# A minibinder on the hydrolase TatD

## The starting interface

The starting design was a 64-residue minibinder with a helix and four strands, lying against the hydrolase TatD from Bacillariophyta (diatoms). All structures and binding outcomes here were computed, and none was measured experimentally.

Target sequence: MIKENPLVVSVGECGLDYNRNFSTKKQQRYAFREQVKLACELQMPLFLHEREAHKDLLEILDDVTAENLTLPPIVVHCFTGTEEEALTYISRGYFIGFTGTICKRDRGAHLRDLLPKIPLERIMIETDAPFMNFKKGRKSSEPIDVVDVARKIGQVLAIPFEEVAGTTFKTTSSFFRLD

Starting binder: MSLRERLKEIAKELLESDDDEVIIVNIRGFEFEVTKEGIVMHAISNSSIQSYMPVSAFGLKRKR

Predicted complex (target, then binder):
Amino acid sequence: MIKENPLVVSVGECGLDYNRNFSTKKQQRYAFREQVKLACELQMPLFLHEREAHKDLLEILDDVTAENLTLPPIVVHCFTGTEEEALTYISRGYFIGFTGTICKRDRGAHLRDLLPKIPLERIMIETDAPFMNFKKGRKSSEPIDVVDVARKIGQVLAIPFEEVAGTTFKTTSSFFRLD
Amino acid sequence: MSLRERLKEIAKELLESDDDEVIIVNIRGFEFEVTKEGIVMHAISNSSIQSYMPVSAFGLKRKR
Repeated sequence: MIKENPLVVSVGECGLDYNRNFSTKKQQRYAFREQVKLACELQMPLFLHEREAHKDLLEILDDVTAENLTLPPIVVHCFTGTEEEALTYISRGYFIGFTGTICKRDRGAHLRDLLPKIPLERIMIETDAPFMNFKKGRKSSEPIDVVDVARKIGQVLAIPFEEVAGTTFKTTSSFFRLD
Repeated sequence: MSLRERLKEIAKELLESDDDEVIIVNIRGFEFEVTKEGIVMHAISNSSIQSYMPVSAFGLKRKR
């Protein structure tokens, strides 16, 4: 009996983080450019991290496109940036990942304010929570963070929870080629 | 059979049983946790991406 051993589909988290700067900006830009080129050649989805580096991120993506490489699908993960940044990403056809921060009263307020301007089909849900607890009975009272995020989005957009959940599920499935 | 159809069938079978169990399906580096309430999808490694599909989105309903 032969079992399929599926590959984990991930270019990994790549991008630019000028807040933490574990490496120099020059080193980050070099590494990111090479990872983007590789993703283009392999047509592997990009899972992008960006902190305080919006312009440099776009410049590198533009440089790669100018070299006649085709960008694969892109999601900007754990988005906490400005409305202008979000709308720029949307205009380029990228996806945006929202974490449980969108549920927080103060820290999520600006993210909730921008949600109506983002097509639901471009939203992915992220959580800081570990994988779902397989032993539901032990933690039956704990909320599912992904459900909480989906419910908040539905409240803000005034659309049914099931529509948010179904659409983001389909978006993620298609983005990672699971369907 | 598509991913959606496969997940719907698993959820349907679970909803018809008396068990309150979680059925785990692994597909291409993603884990799907199927319960009577819904399905959680998440990457097995290093990804914060998760999704949820309530059984009602398939047109299914708990019998209770």

The binder's fourth strand made backbone hydrogen bonds with the target's Ile125 and Thr127, then ran on toward Val147, Phe161 and Glu162. Binder residues Leu7, Phe32, Ile39, Met41, Ser51 and Met53 gathered around the target's Phe169, while Leu3 and Phe30 covered its Leu178.

Each variant was built on the template, the best design up to that point, and compared with it.

## The fourth strand and its neighbours

The first variant, with glutamate in place of Ile44 and glycine in place of Ser51, came out ahead in the prediction. Loop position 44 had no lasting target contact before or after. Ser51 had rested on the target's Phe169 and hydrogen-bonded to Thr172, whereas glycine only grazed Val146 and Phe169. Removing a side chain may have eased the strand's fit, but neither edit was tested alone. Both entered the template.

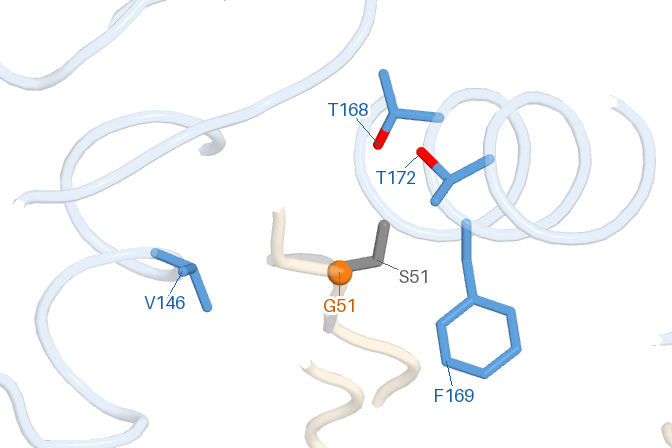
Glycine (orange, new) in place of Ser51 (gray, old), with the target's Val146, Phe169 and Thr172 in blue. Throughout, dashed lines are the polar contacts of just the one model drawn; the text counts only contacts that most of the models share.

Methionine in place of Ile39, proline in place of Ser48, arginine in place of Tyr52 and leucine in place of Met53 were together strongly disfavored by the calculation. The binder could no longer be placed reliably. Ile39 and Met53 had touched the target's Phe169, Tyr52 its Val147 and Phe161, and Ser48 its Glu126 and Thr127. Proline cannot donate a backbone hydrogen bond, and arginine brings charge to a nonpolar patch, so either could have contributed.

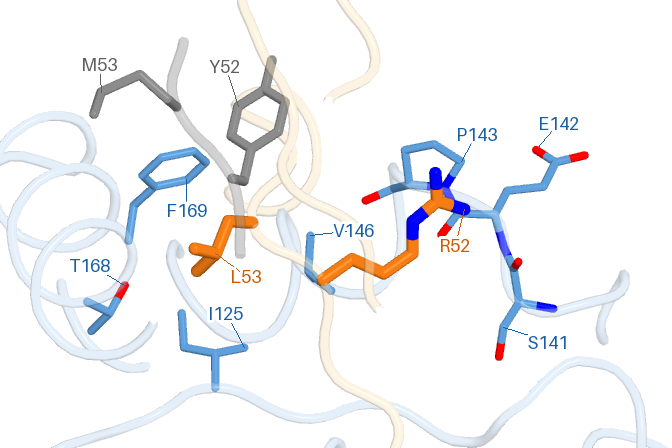
Arginine in place of Tyr52 and leucine in place of Met53, laid onto the earlier pose near the target's Val146 and Phe169.

The next variant had glutamate in place of Val40, isoleucine in place of Met41, leucine in place of Ile49 and phenylalanine in place of Tyr52. It fell far behind in the prediction, with no dependable pose. Val40 had lacked a steady partner, but Met41 had lain against the target's Phe169 and Thr172, and Ile49 against Phe47 and Phe176. Three of these edits kept a hydrophobic side chain, so shape may have mattered.

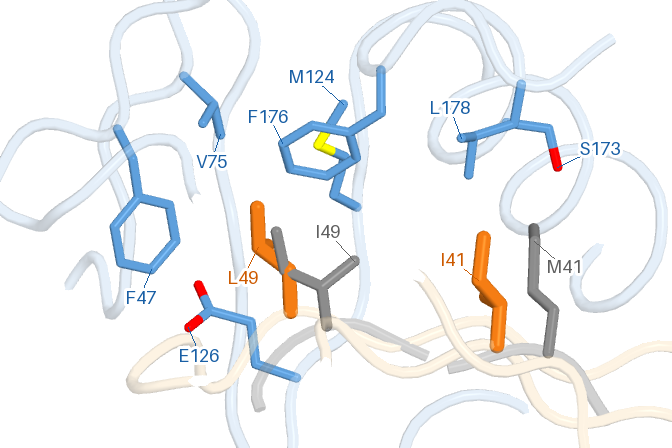
Leucine in place of Ile49 and isoleucine in place of Met41, with the target's Phe47, Phe176 and Leu178.

Methionine in place of Arg28, combined with leucine in place of Ile49, was predicted to be harmful and left the pose uncertain. In the template, Arg28 reached from a loop to hydrogen-bond with the backbone of the target's Arg177, which methionine's side chain cannot do in the same way. Leucine also favors strands less than isoleucine does. The two effects could not be separated.

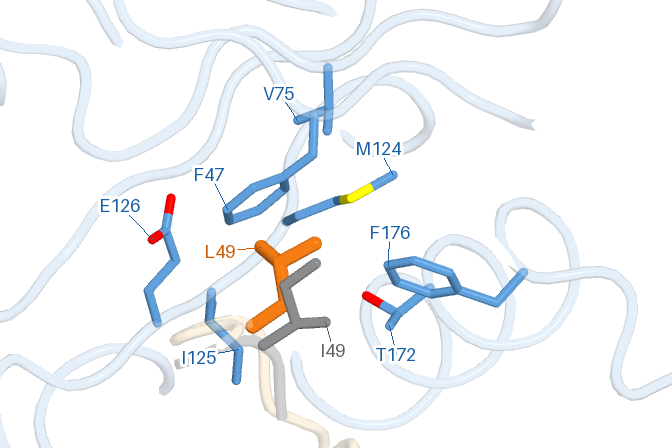
Leucine in place of Ile49, near the target's Phe47, Glu126 and Phe176.

The calculation heavily disfavored glutamine in place of Arg28, tyrosine in place of Phe32, leucine in place of Met41 and isoleucine in place of Pro54. No trustworthy pose emerged. The edits altered the bond donor to the target's Arg177, two side chains on its Phe169, and the proline against its Phe161 and Glu162, so no single cause stood out.

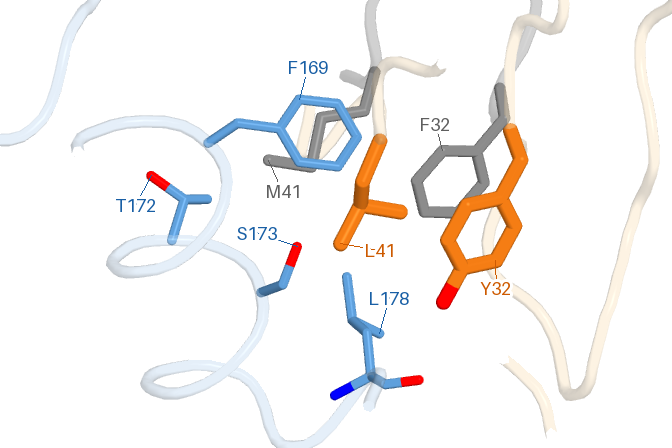
Leucine in place of Met41 and tyrosine in place of Phe32, laid onto the earlier pose by the target's Phe169 and Thr172.

## Beside the target's Glu126 and Thr127

Tyrosine in place of Ser48 was predicted to be harmless, though it brought no gain and was not kept. Serine's hydrogen bond to the target's Glu126 gave way to ring packing on His77, while the backbone bond to Thr127 survived. One side-chain contact apparently made up for the other.

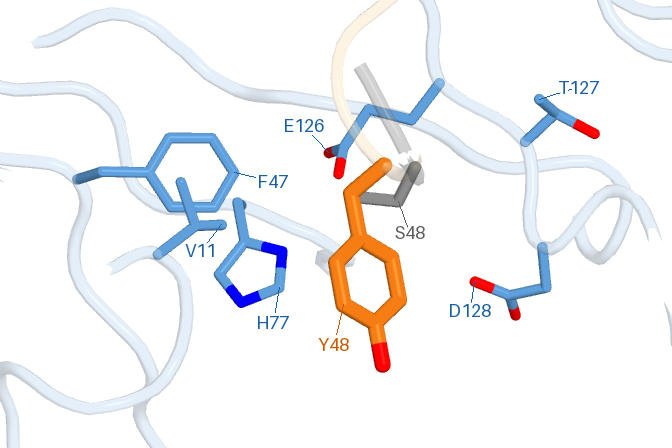
Tyrosine in place of Ser48, with the target's His77, Glu126 and Thr127.

With lysine in place of Ser48 and glycine in place of Ser56, the design came out far behind in the prediction and had no reliable placement. Each serine had hydrogen-bonded to a target glutamate, Glu126 and Glu162 respectively. Since tyrosine had managed without the first bond, lysine's charge or the loss of the second bond seemed a likelier cause.

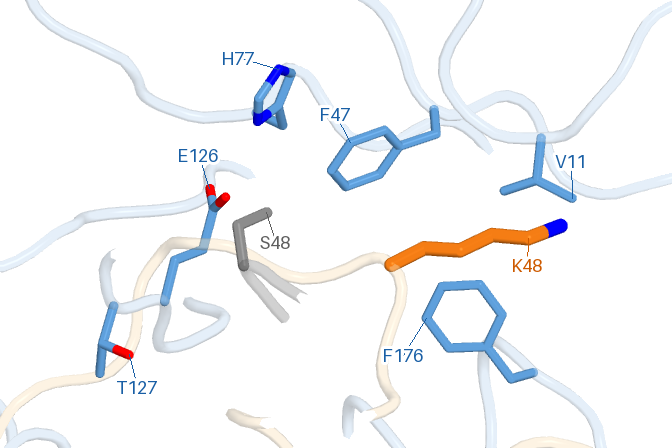
Lysine in place of Ser48, laid onto the earlier pose near the target's His77, Glu126 and Thr127.

## The target's hydrophobic helical surface

Alanine in place of Leu7 was disfavored by the calculation, and the pose became doubtful. Leucine had reached from the binder's helix to the target's Phe169. A methyl group was probably too short to do so, and may also have supported the binder's own fold less well.

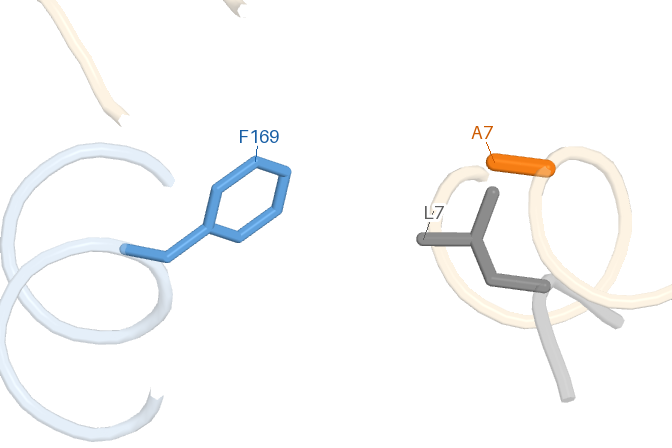
Alanine in place of Leu7, beside the target's Phe169.

Asparagine in place of Tyr52 was predicted to be very harmful, leaving no credible pose. The tyrosine ring had covered the target's Val147 and Phe161. A small polar amide offers little to such a surface, and this single edit suggested that the ring was an anchor.

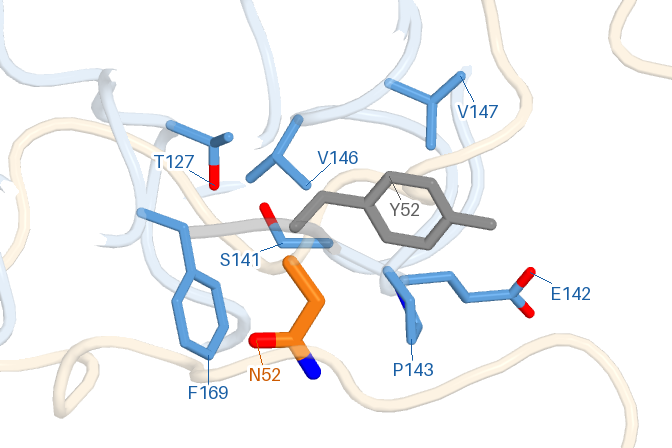
Asparagine in place of Tyr52, laid onto the earlier pose near the target's Val146, Val147 and Phe169.

A variant with methionine in place of Leu7 and arginine in place of Pro54 also lagged far behind in the prediction, its placement unresolved. Leu7's contact with the target's Phe169 and Pro54's with Phe161 and Glu162 were both at stake. Arginine might seem a match for that glutamate, but it lacks proline's compact, rigid ring. Either edit may have been responsible.

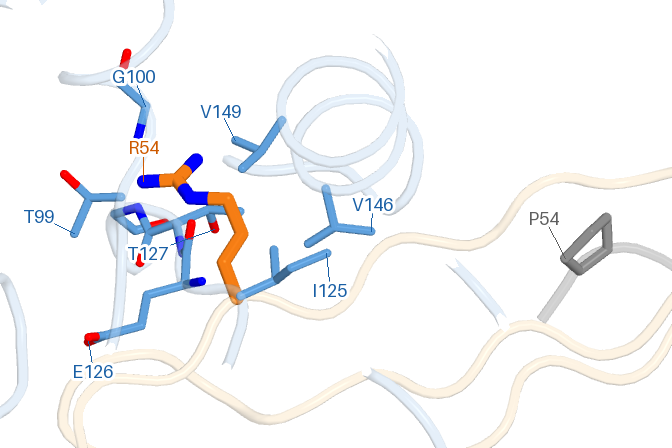
Arginine in place of Pro54, laid onto the earlier pose with the target's Ile125, Glu126 and Val146.

## Across the binder's strands

Valine in place of Gln50 was predicted to be helpful. Glutamine's hydrogen bond to the target's Thr127 disappeared, but valine kept the backbone bond to Ile125 and the packing on Thr127 and Val146. Binder residues Met41 and Ile49 gained contacts with the target's Ser173 and Thr172, respectively. A branched, strand-favoring side chain plausibly seated this segment better, and it joined the template.

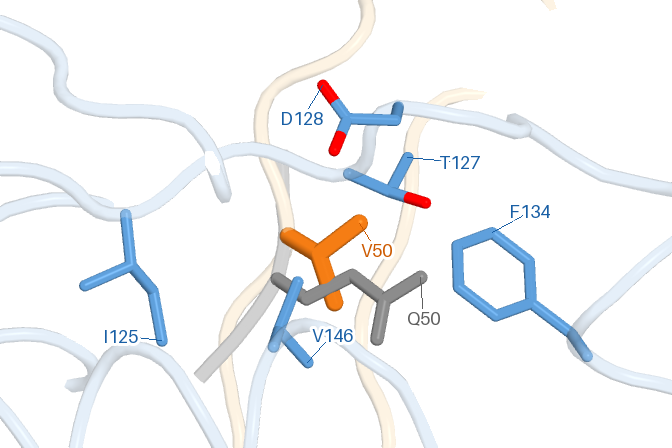
Valine in place of Gln50, with the target's Ile125, Thr127 and Val146.

Lysine in place of Glu33, together with phenylalanine in place of Tyr52, came out behind in the prediction. Glu33 had touched the target's Phe134 and formed a salt bridge with Arg138, and lysine did neither. Phenylalanine still covered the target's Val147 and Phe161 and added Val146, but the pose shifted and the binder's Ser56 lost its bond to Glu162. Charge reversal was a plausible cause, though the missing hydroxyl could not be excluded.

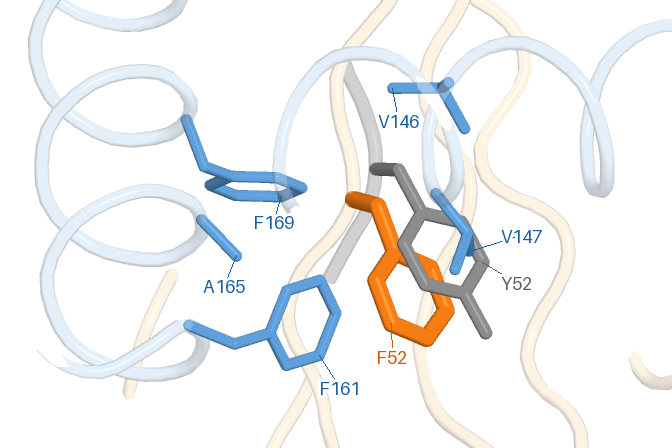
Phenylalanine in place of Tyr52, with the target's Val146, Val147 and Phe161.

The calculation favored a variant with arginine in place of His42, methionine in place of Ala43, serine in place of Asn46 and asparagine in place of Ser47. Methionine reached the target's Phe47 and Phe176, where alanine had made no lasting contact. The other three new residues had no steady partners, so His42's packing on the target's Phe131 and Phe134 was lost. The pose moved: the binder's Ile49 formed a backbone bond with Thr127, while its Glu33 salt bridge and Ser48 bond to Glu126 broke. Methionine's fit against two aromatic rings may explain the gain, but it was never isolated. All four edits were carried forward.

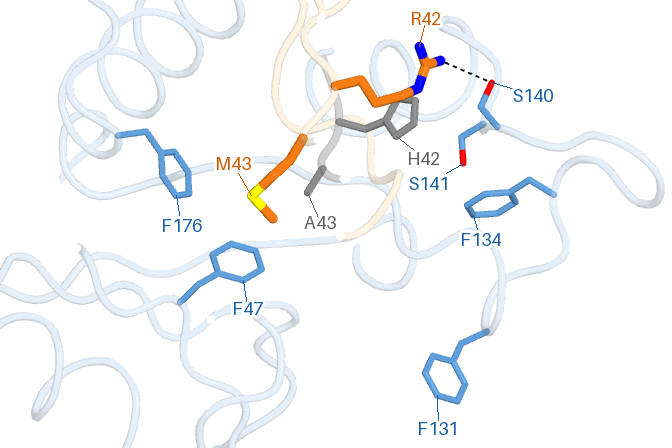
Methionine in place of Ala43 and arginine in place of His42, with the target's Phe47, Phe131, Phe134 and Phe176.

## The first two strands and the target's C-terminal end

Lysine in place of Ile27 came out ahead in the prediction and was adopted into the template. Isoleucine had only brushed the target's Leu178. Lysine lay against it and hydrogen-bonded to its backbone, probably benefiting from a long nonpolar stem with a polar tip.

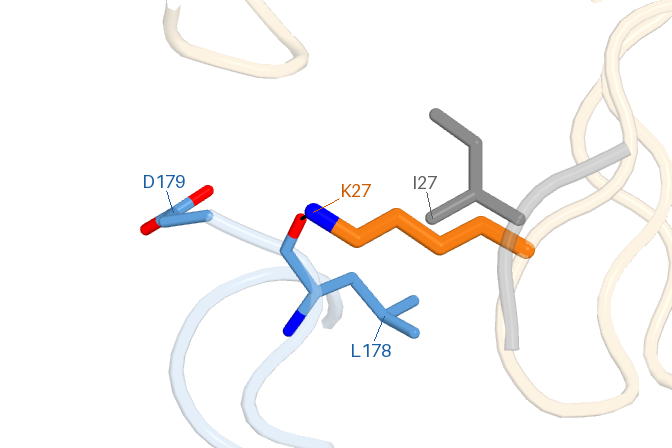
Lysine in place of Ile27, beside the target's Leu178 and Asp179.

Tryptophan in place of Phe30 was predicted to be severely harmful. Like phenylalanine, it touched the target's Phe176 and Leu178, and it also reached Thr172, but the pose shifted. The contacts alone did not explain the loss; perhaps the larger ring crowded the site.

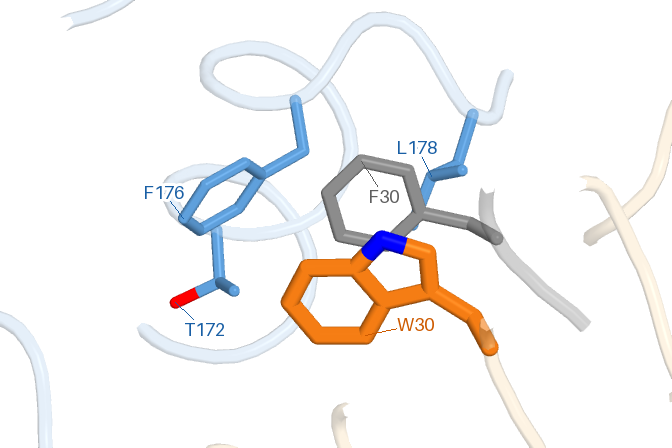
Tryptophan in place of Phe30, with the target's Thr172, Phe176 and Leu178.

Glutamate in place of Ile24 made essentially no difference to the prediction and was not retained. Neither side chain steadily touched the target, consistent with a first-strand position outside the interface.

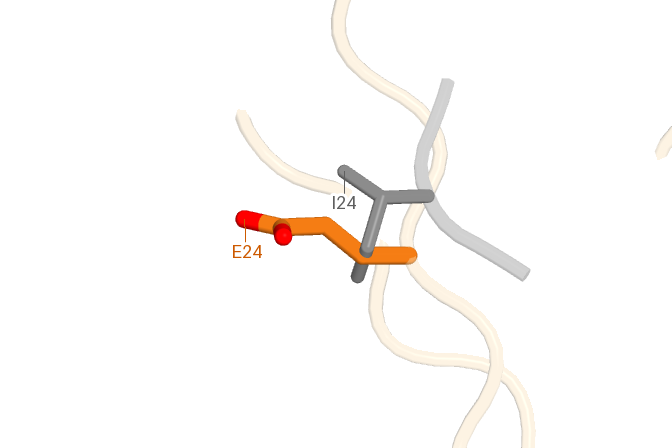
Glutamate in place of Ile24, with no target residue close enough to be drawn.

## What the target asks of a binder

The best design was the template with Lys27, which also carried Arg42, Met43, Glu44, Ser46, Asn47, Val50 and Gly51. It came out far ahead of the start in the prediction, with a confidently modelled interface.

Final binder: MSLRERLKEIAKELLESDDDEVIIVNKRGFEFEVTKEGIVMRMESSNSIVGYMPVSAFGLKRKR

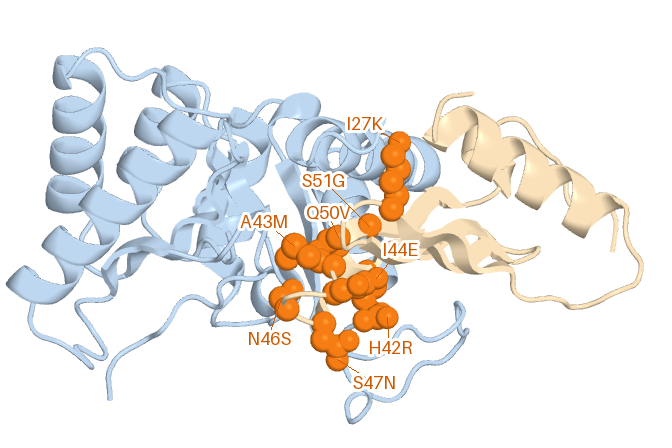
The final complex, with the target pale blue, the binder pale orange and the side chains that differ from the start as orange spheres.

The predictions favored a binder strand bonded to the target's backbone at Thr127, with valine at binder position 50 and extensive hydrophobic packing nearby. Leu7, Phe32, Ile39, Met41 and Met53 surrounded the target's Phe169, while Tyr52 and Pro54 covered its Phe161. Phe30 and Met43 met the target's Phe176, and the long donors Lys27 and Arg28 bonded to the backbone of its Leu178 and Arg177. Support was clearest for leucine at 7, lysine at 27, phenylalanine at 30, valine at 50 and a large ring at 52, each probed by a single edit.

The calculations argued against shortening Leu7, enlarging Phe30 or putting a small polar residue at 52, and against changing several packed positions at once. Position 24 tolerated a charge, and position 48 a bulky ring. Some side-chain hydrogen bonds and a salt bridge were lost in favored variants, so the predictions appeared to reward a well-fitted hydrophobic surface more than any one of those polar contacts.